The target is an ANTAR domain-containing protein from Albimonas.

Target sequence: MSAAEVQETSETPEDIIAKSASRLRDLRKRAENLYQERVYKLMQEHGCDLVQAHAHASRDPTASQALEMSLEIAEDVIARSGARAALSGSAPDG

Starting minibinder: SLPELYVELIKKTKDPKKKVRYLEKLAESIEKLDSPEIAEVYATILFTYVAQLSKEDPEQGFKLYKRVRKIQKKIDKKYDEEEKN

Predicted structure:
């Protein structure tokens, strides 16, 4: 009925995820930019196609580091939200 | 939920063929999520694993990378629709 009751549940999995999603989106876009820059440079330097350029970019330490930082944040969000409970069958209910 | 299941399977499998299958299923499950915030979290994980796959299997890595980009663009459209017009 009222939006106030929905707001009372401040620790829902969706609330925890929503707080972090904007930050993850920003980090994702930075990682995308690094990858796209590497992909285009590698295509021109090696005369290779997107498939091979993408493989080379995945080995680039700078682009890989940004993605791994994003992965750690995303996995922490899932752990804090309790979303892993579906895997165990025994939820740490809040 | 199904995305969490496939994330755990991807982390534990050492068989490249199973890993590709789990990545495909993770992508499918993300595409069906209603919340762009939840989809963002799982798409981040998917992107990182797809990038890692590209080191060993460039063809499958790129195929899945294109799918990740479609997911990310759909997420961005949902954010833009809610915030701008």
């Amino acid at each position: 009925m009222s939006a106030a009751e929905v707001q009372e549940t401040s620790e829902t999995p969706e609330d925890i995820i929503a707080k972090s999603a904007s930050r993850l989106r920003d980090l994702r876009k930075r990682a995308e930019n690094l990858y796209q820059e590497r992909v285009y440079k590698l295509m021109q330097e090696h005369g290779c196609d997107l498939v091979q350029a993408h493989a080379h970019a995945s080995r680039d330490p700078t682009a890989s580091q940004a993605l791994e930082m994003s992965l750690e944040i995303a996995e922490d969000v899932i752990a804090r939200s309790g979303a892993r409970a579906a895997l165990s069958g025994s939820a740490p209910d809040g | 939920s199904l995305p969490e299941l496939y994330v755990e399977l991807i982390k534990k499998t050492k068989d490249p063929k199973k890993k590709v299958r789990y990545l495909e299923k993770l992508a499918e499950s993300i595409e069906k999520l209603d919340s762009p915030e939840i989809a963002e979290v799982y798409a981040t994980i998917l992107f990182t694993y797809v990038a890692q796959l590209s080191k060993e299997d460039p063809e499958q890595g790129f195929k899945l990378y294109k799918r990740v980009r479609k997911i990310q663009k759909k997420i961005d459209k949902k954010y833009d629709e809610e915030e701008k017009n």

All structures and binding effects described here are computational predictions, not measurements.

## Candidate 1: E40R+D80S

The binder's Glu40, on helix 3, lies against target Arg25 and forms a salt bridge with Arg28, while Asp80, on helix 4, only grazes Arg25. The pair is predicted to be strongly deleterious, so the starting design remains the incumbent. No reliable binding pose emerges. Removing acids and adding an arginine beside this basic patch probably turns attraction into repulsion.

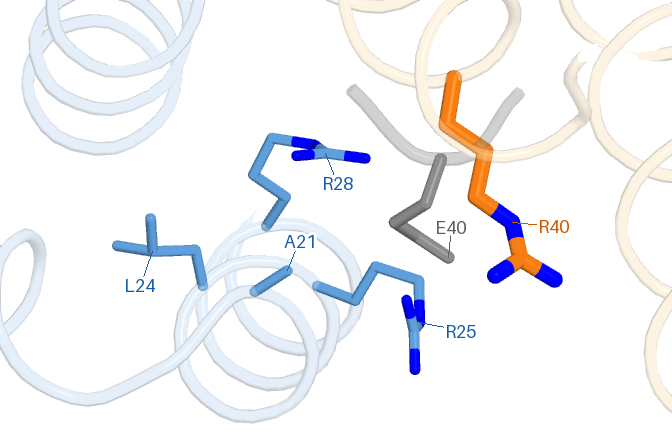
E40R near target Arg25 and Arg28, with the old side chain gray, the new one orange and target residues blue. Dashes in these pictures mark polar contacts in a single prediction; the discussion ignores those that don't recur across predictions.

## Candidate 2: E8T+E37Q

Glu8, on binder helix 1, pairs with target Arg84, and Glu37, on helix 3, rests on target Ala18 and Ala21. These replacements are predicted to be neutral and are not kept. Gln37 covers the same alanines, while Thr8 gives up the salt bridge and just brushes target Leu87. Neither charge seems essential.

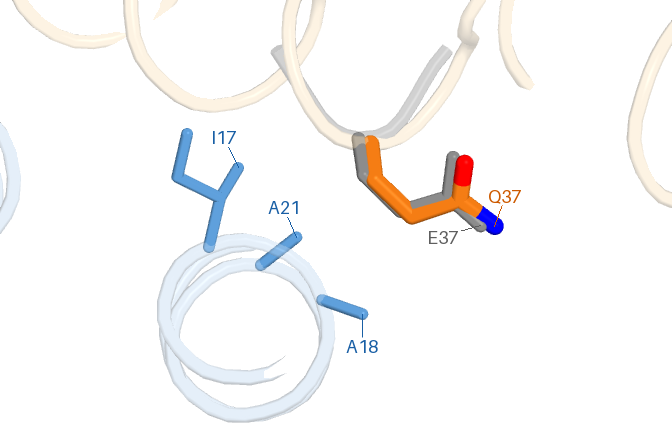
E37Q beside target Ile17, Ala18 and Ala21.

## Candidate 3: I45M+A51H

On binder helix 3, Ile45 sits against target Leu71 and Ala74, and Ala51 hardly reaches target Ser58 and Leu67. Predicted to be beneficial, this candidate becomes the incumbent. Met45 extends the contact to target Glu75 and Ile78. His51 settles against Ser58 and Leu67, hydrogen-bonding to the target's Ser64 and Ser58 backbone. Both longer side chains plausibly fill unused space, though their contributions cannot be separated.

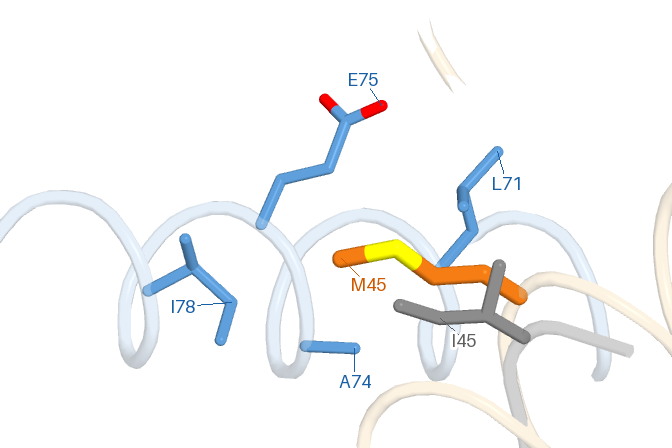
I45M among target Leu71, Ala74, Glu75 and Ile78.

## Candidate 4: Y49W+G61D

The binder's Tyr49 touches target Leu71, and Gly61 has no stable partner. The effect is predicted to be neutral, leaving the incumbent in place. Trp49 meets the same leucine and Asp61 only skims target His54, so the added bulk apparently finds little new surface.

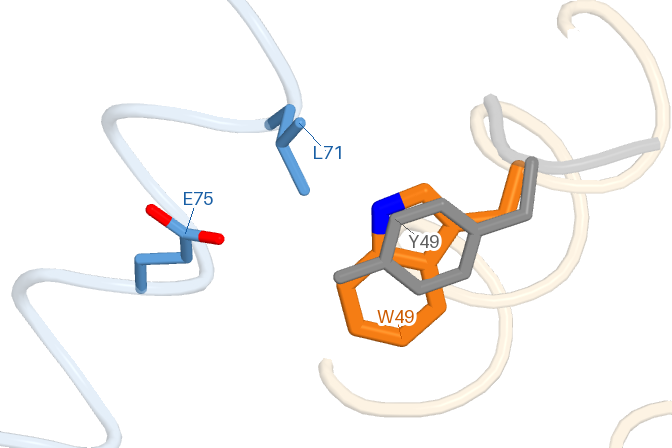
Y49W near target Leu71 and Glu75.

## Candidate 5: E37W+V41W

Binder Glu37 covers target Ala18 and Ala21, and a turn further on, Val41 nestles among target Ala21, Ala74 and Ile78. The double replacement is predicted to be strongly deleterious and is dropped. Trp37 adds target Ile17, and Trp41 reaches target Leu24, Ile78 and Arg84. However, binder Ile38 and Tyr42 lose their hydrophobic contacts and Lys11 its salt bridge, suggesting that the bulky rings wedge the helices apart.

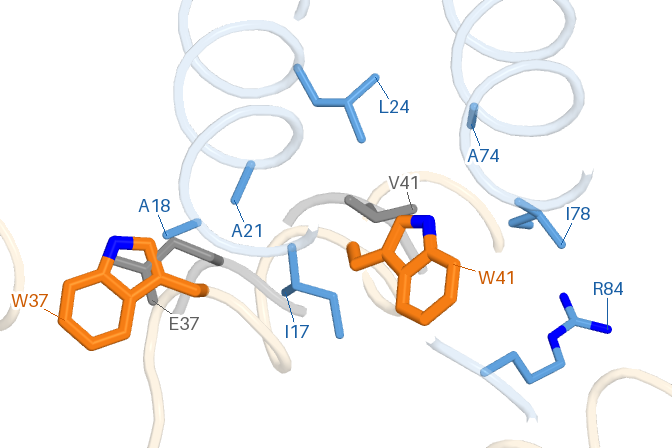
V41W and E37W near target Ile17, Ala21, Leu24, Ile78 and Arg84.

## Candidate 6: E4Q+L5F

Early in binder helix 1, Glu4 forms a salt bridge with target Arg84, and Leu5 makes no consistent contact. This candidate is predicted to be neutral, and the incumbent stays. Both new residues lean on target Leu87, perhaps exchanging a peripheral ion pair for packing of similar value.

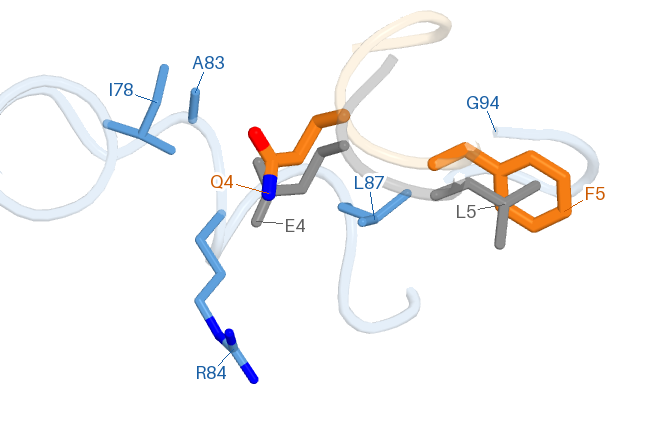
E4Q and L5F near target Arg84 and Leu87.

## Candidate 7: L5K+E40L+Y65A+D76S

Binder Leu5 has no partner, and Glu40 pairs with target Arg28. On helix 4, Tyr65 lies against target Tyr35 and His54, and Asp76 forms salt bridges with target Arg25, Arg28 and Lys29. The set is predicted to be deleterious and is discarded. Lys5 stays unengaged, while Leu40, Ala65 and Ser76 retain only glancing contacts. Lost charge pairing and lost aromatic packing could both contribute.

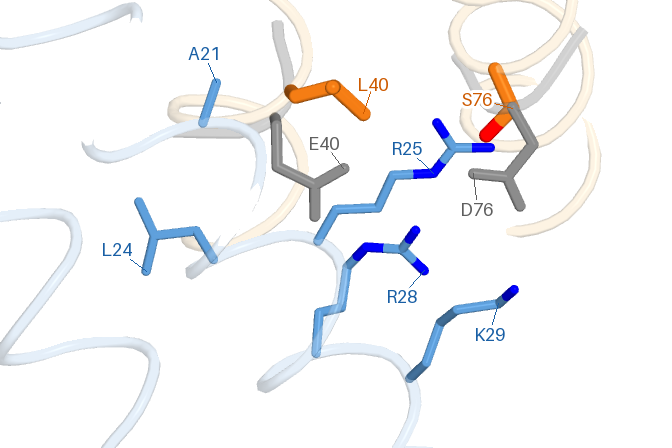
E40L and D76S facing target Arg25, Arg28 and Lys29.

## Candidate 8: L5S+Q72W

The binder's Leu5 makes no lasting contact, while Gln72, on helix 4, lies along target Arg28. Together the replacements are predicted to be deleterious, so neither is retained. Ser5 finds no partner, and Trp72 touches target Arg28 and Glu32. The contacts do not explain the decline, although a large, mostly nonpolar ring may suit this charged surface poorly.

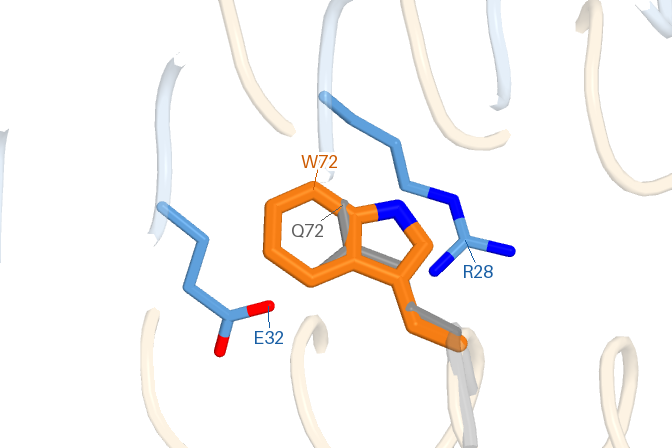
Q72W beside target Arg28 and Glu32.

## Candidate 9: P58V+D76S

Pro58, at the start of binder helix 4, rests on target Ala55, and Asp76 engages target Arg25, Arg28 and Lys29. The combination is predicted to be strongly deleterious, and the incumbent stands. Val58 adds target Val51, but Ser76 again loses the salt bridges, and binder Lys55 loses its backbone hydrogen bond with target Arg59. The missing acid is a likely cause, though removing proline may also disturb the helix start.

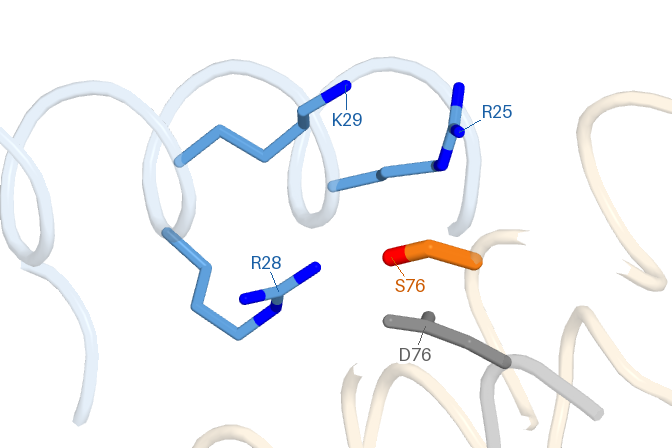
D76S opposite target Arg25, Arg28 and Lys29.

## Candidate 10: L5V+F62L

Binder Leu5 is unengaged, whereas Phe62, on helix 4, covers target Leu50, Val51 and His54. The change is predicted to be neutral and is not adopted. Val5 remains free, and Leu62 holds the same patch, adding a backbone hydrogen bond with His54. This site seems to need hydrophobic bulk more than a ring.

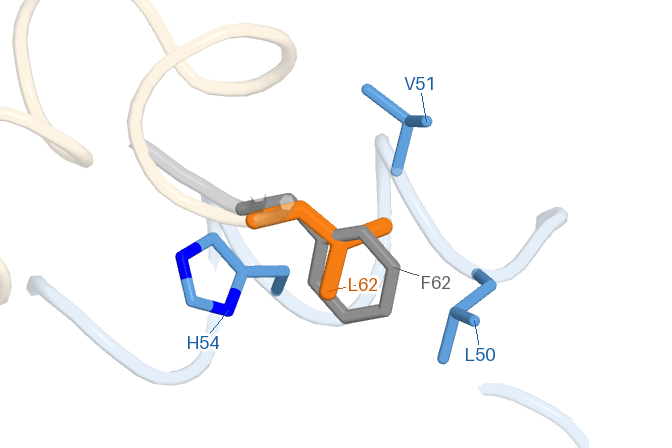
F62L against target Leu50, Val51 and His54.

## Candidate 11: E40Q+M45V+E59D+Y79H

In the binder, Glu40 pairs with target Arg28, Met45 spans target Leu71 to Ile78, Glu59 brushes target Val51, and Tyr79 lies on target Arg25. This set is predicted to be strongly deleterious and goes no further. Asp59 and His79 preserve their contacts, but Gln40 loses the salt bridge and Val45 reaches only Leu71. The missing charge and shorter side chain are the likeliest causes.

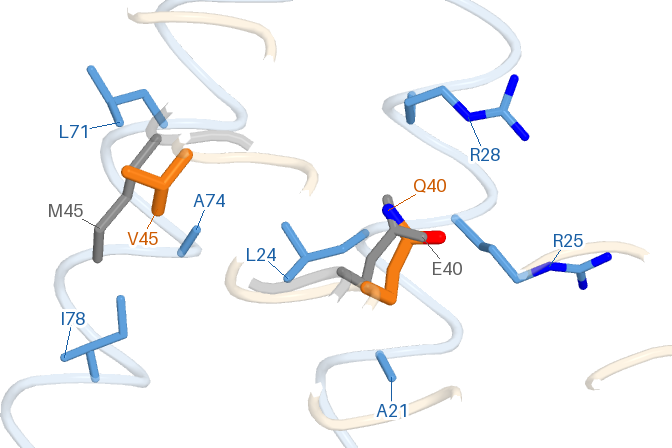
E40Q and M45V with target Arg25, Arg28, Leu71, Ala74 and Ile78.

## Candidate 12: F47Y+S54M

On binder helix 3, Phe47 contacts target Leu67, and Ser54 only skirts target His54, Ala55 and Ser58. The pair is predicted to be beneficial and is carried into a new incumbent. Tyr47 keeps Leu67 and hydrogen-bonds to target Glu32, while Met54 lies across target His54 and Ser58. Binder His51 trades its hydrogen bonds for contact with target Tyr35, and binder Lys55 now bonds to target Ser64. The new hydroxyl, the fuller packing or both may account for the gain.

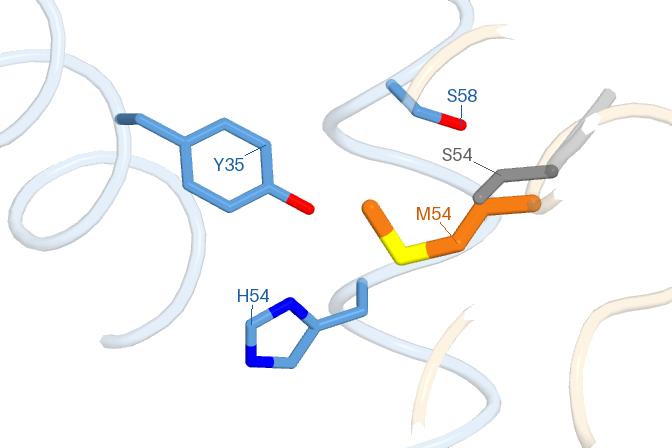
S54M near target Tyr35, His54 and Ser58.

## Candidate 13: T44V+K55R

Binder Thr44 sits among target Leu24, Ser70 and Ala74. Lys55, ending helix 3, runs along target Ser58 and Arg59, with hydrogen bonds to Arg59 and Ser64. The outcome is predicted to be neutral, so the incumbent is unchanged. Val44 exchanges Ala74 for target Arg28, and Arg55 adds a hydrogen bond to the Ser58 backbone. Both conservative replacements seem to do much the same job as before.

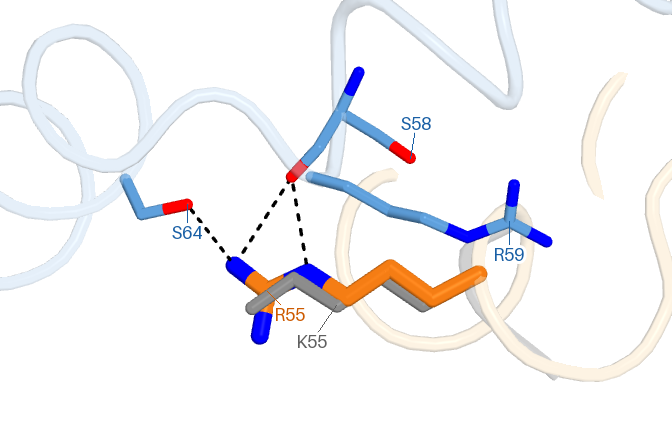
K55R alongside target Ser58, Arg59 and Ser64.

## Candidate 14: E37Q+I38L+K55R+Y65R

The binder's Glu37 rests on target Ala18 and Ala21, Ile38 on target Ile17, and Lys55 on target Ser58 and Arg59. Tyr65 contacts target Tyr35 and His54 and hydrogen-bonds to Glu32. The replacements are predicted to be beneficial, and all pass into the incumbent. Gln37 and Leu38 keep their partners, and Arg55 again bonds to the Ser58 backbone. Arg65 preserves the packing while forming a salt bridge with Glu32. Since E37Q and K55R appeared in neutral candidates, that bridge is a plausible explanation, although it is not tested alone.

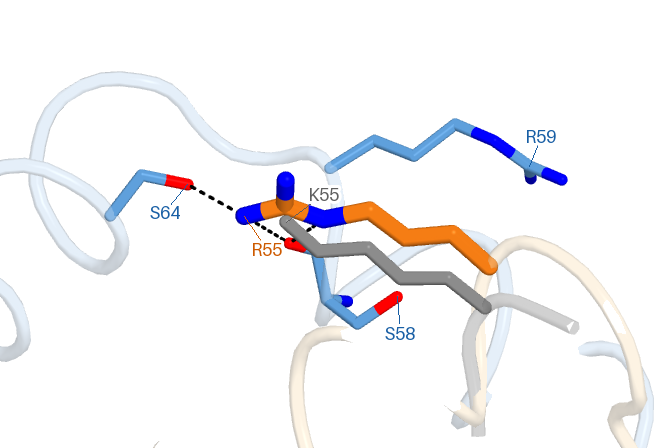
K55R with target Ser58, Arg59 and Ser64.

## Candidate 15: R65F+D76E

Binder Arg65 pairs with target Glu32 while lying against Tyr35 and His54, and Asp76 pairs with target Arg25 and Arg28. Predicted to be strongly deleterious, the candidate is set aside. Phe65 keeps the packing but cannot bond to Glu32 as tyrosine and arginine do. Glu76 maintains its salt bridges and adds target Lys29. That points toward position 65, though the longer acid could also carry a cost.

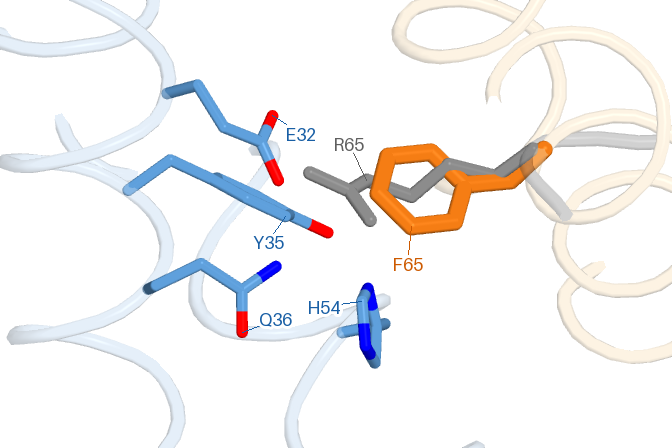
R65F among target Glu32, Tyr35 and His54.

## Candidate 16: L33V+Q52I

Leu33, in a binder loop, has no steady partner, and Gln52, on helix 3, only grazes target Glu68. These replacements are predicted to be neutral and are left behind. Neither new side chain engages the target consistently, so little appears to be at stake.

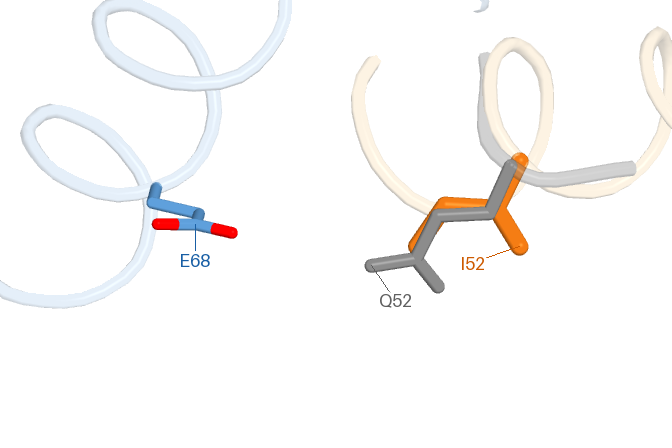
Q52I near target Glu68.

## Candidate 17: K11E+E40D+F62Y+Q72E

Binder Lys11 pairs with target Glu75, and Glu40 with target Arg28. Phe62 covers target Leu50, Val51 and His54, while Gln72 lies along Arg28. The set is predicted to be deleterious, and the incumbent holds. Asp40 forms salt bridges with target Arg25 and Arg28, and Glu72 with Arg28, but Glu11 now faces the like-charged Glu75. Tyr62 loses Val51, and binder Met45 loses target Ile78. Repulsion and poorer packing probably outweigh the new ion pairs.

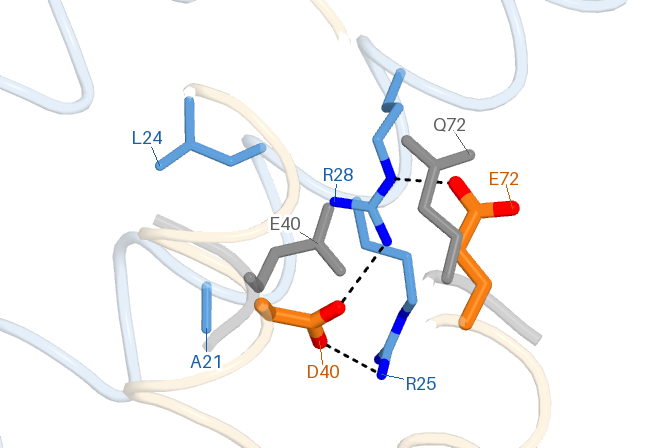
E40D and Q72E near target Arg25 and Arg28.

## What the target favors

The best design is candidate 14, combining E37Q, I38L, I45M, F47Y, A51H, S54M, K55R and Y65R, and it is predicted to bind far better than the start.

Final sequence: SLPELYVELIKKTKDPKKKVRYLEKLAESIEKLDSPQLAEVYATMLYTYVHQLMREDPEQGFKLRKRVRKIQKKIDKKYDEEEKN

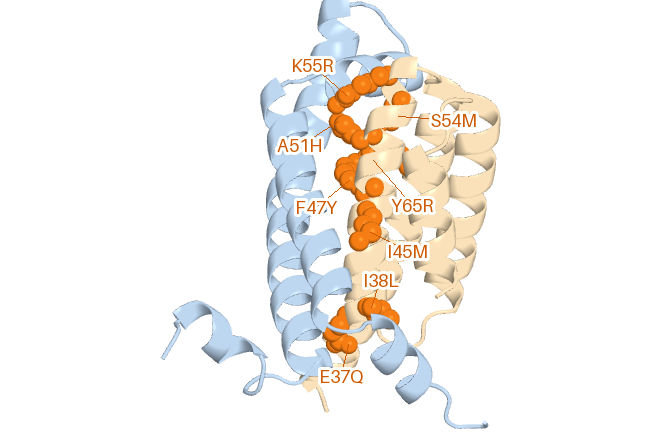
The final complex, with the target pale blue, the binder pale orange and side chains differing from the start as orange spheres.

The predictions favor an interface carried by binder helices 3 and 4. Along helix 3, they favor compact residues at 41 and 44, a long methionine at 45 reaching from target Leu71 to Ile78, and larger side chains at 51 and 54 near target Leu67, His54 and Ser58. Tyr47 also fits against target Leu67. On helix 4, either phenylalanine or leucine at 62 covers target Leu50 and Val51.

The preferred charges complement the target: acids at binder 40 and 76 for Arg25 and Arg28, arginine at 65 for Glu32, and lysine at 11 for Glu75. Binder positions 4, 8, 33 and 52 appear tolerant.

Judging from combined replacements, the predictions disfavor removing or reversing those key charges, shortening residue 45, placing tryptophans at 37 and 41 together or at 72, and leaving position 65 without a polar group for target Glu32.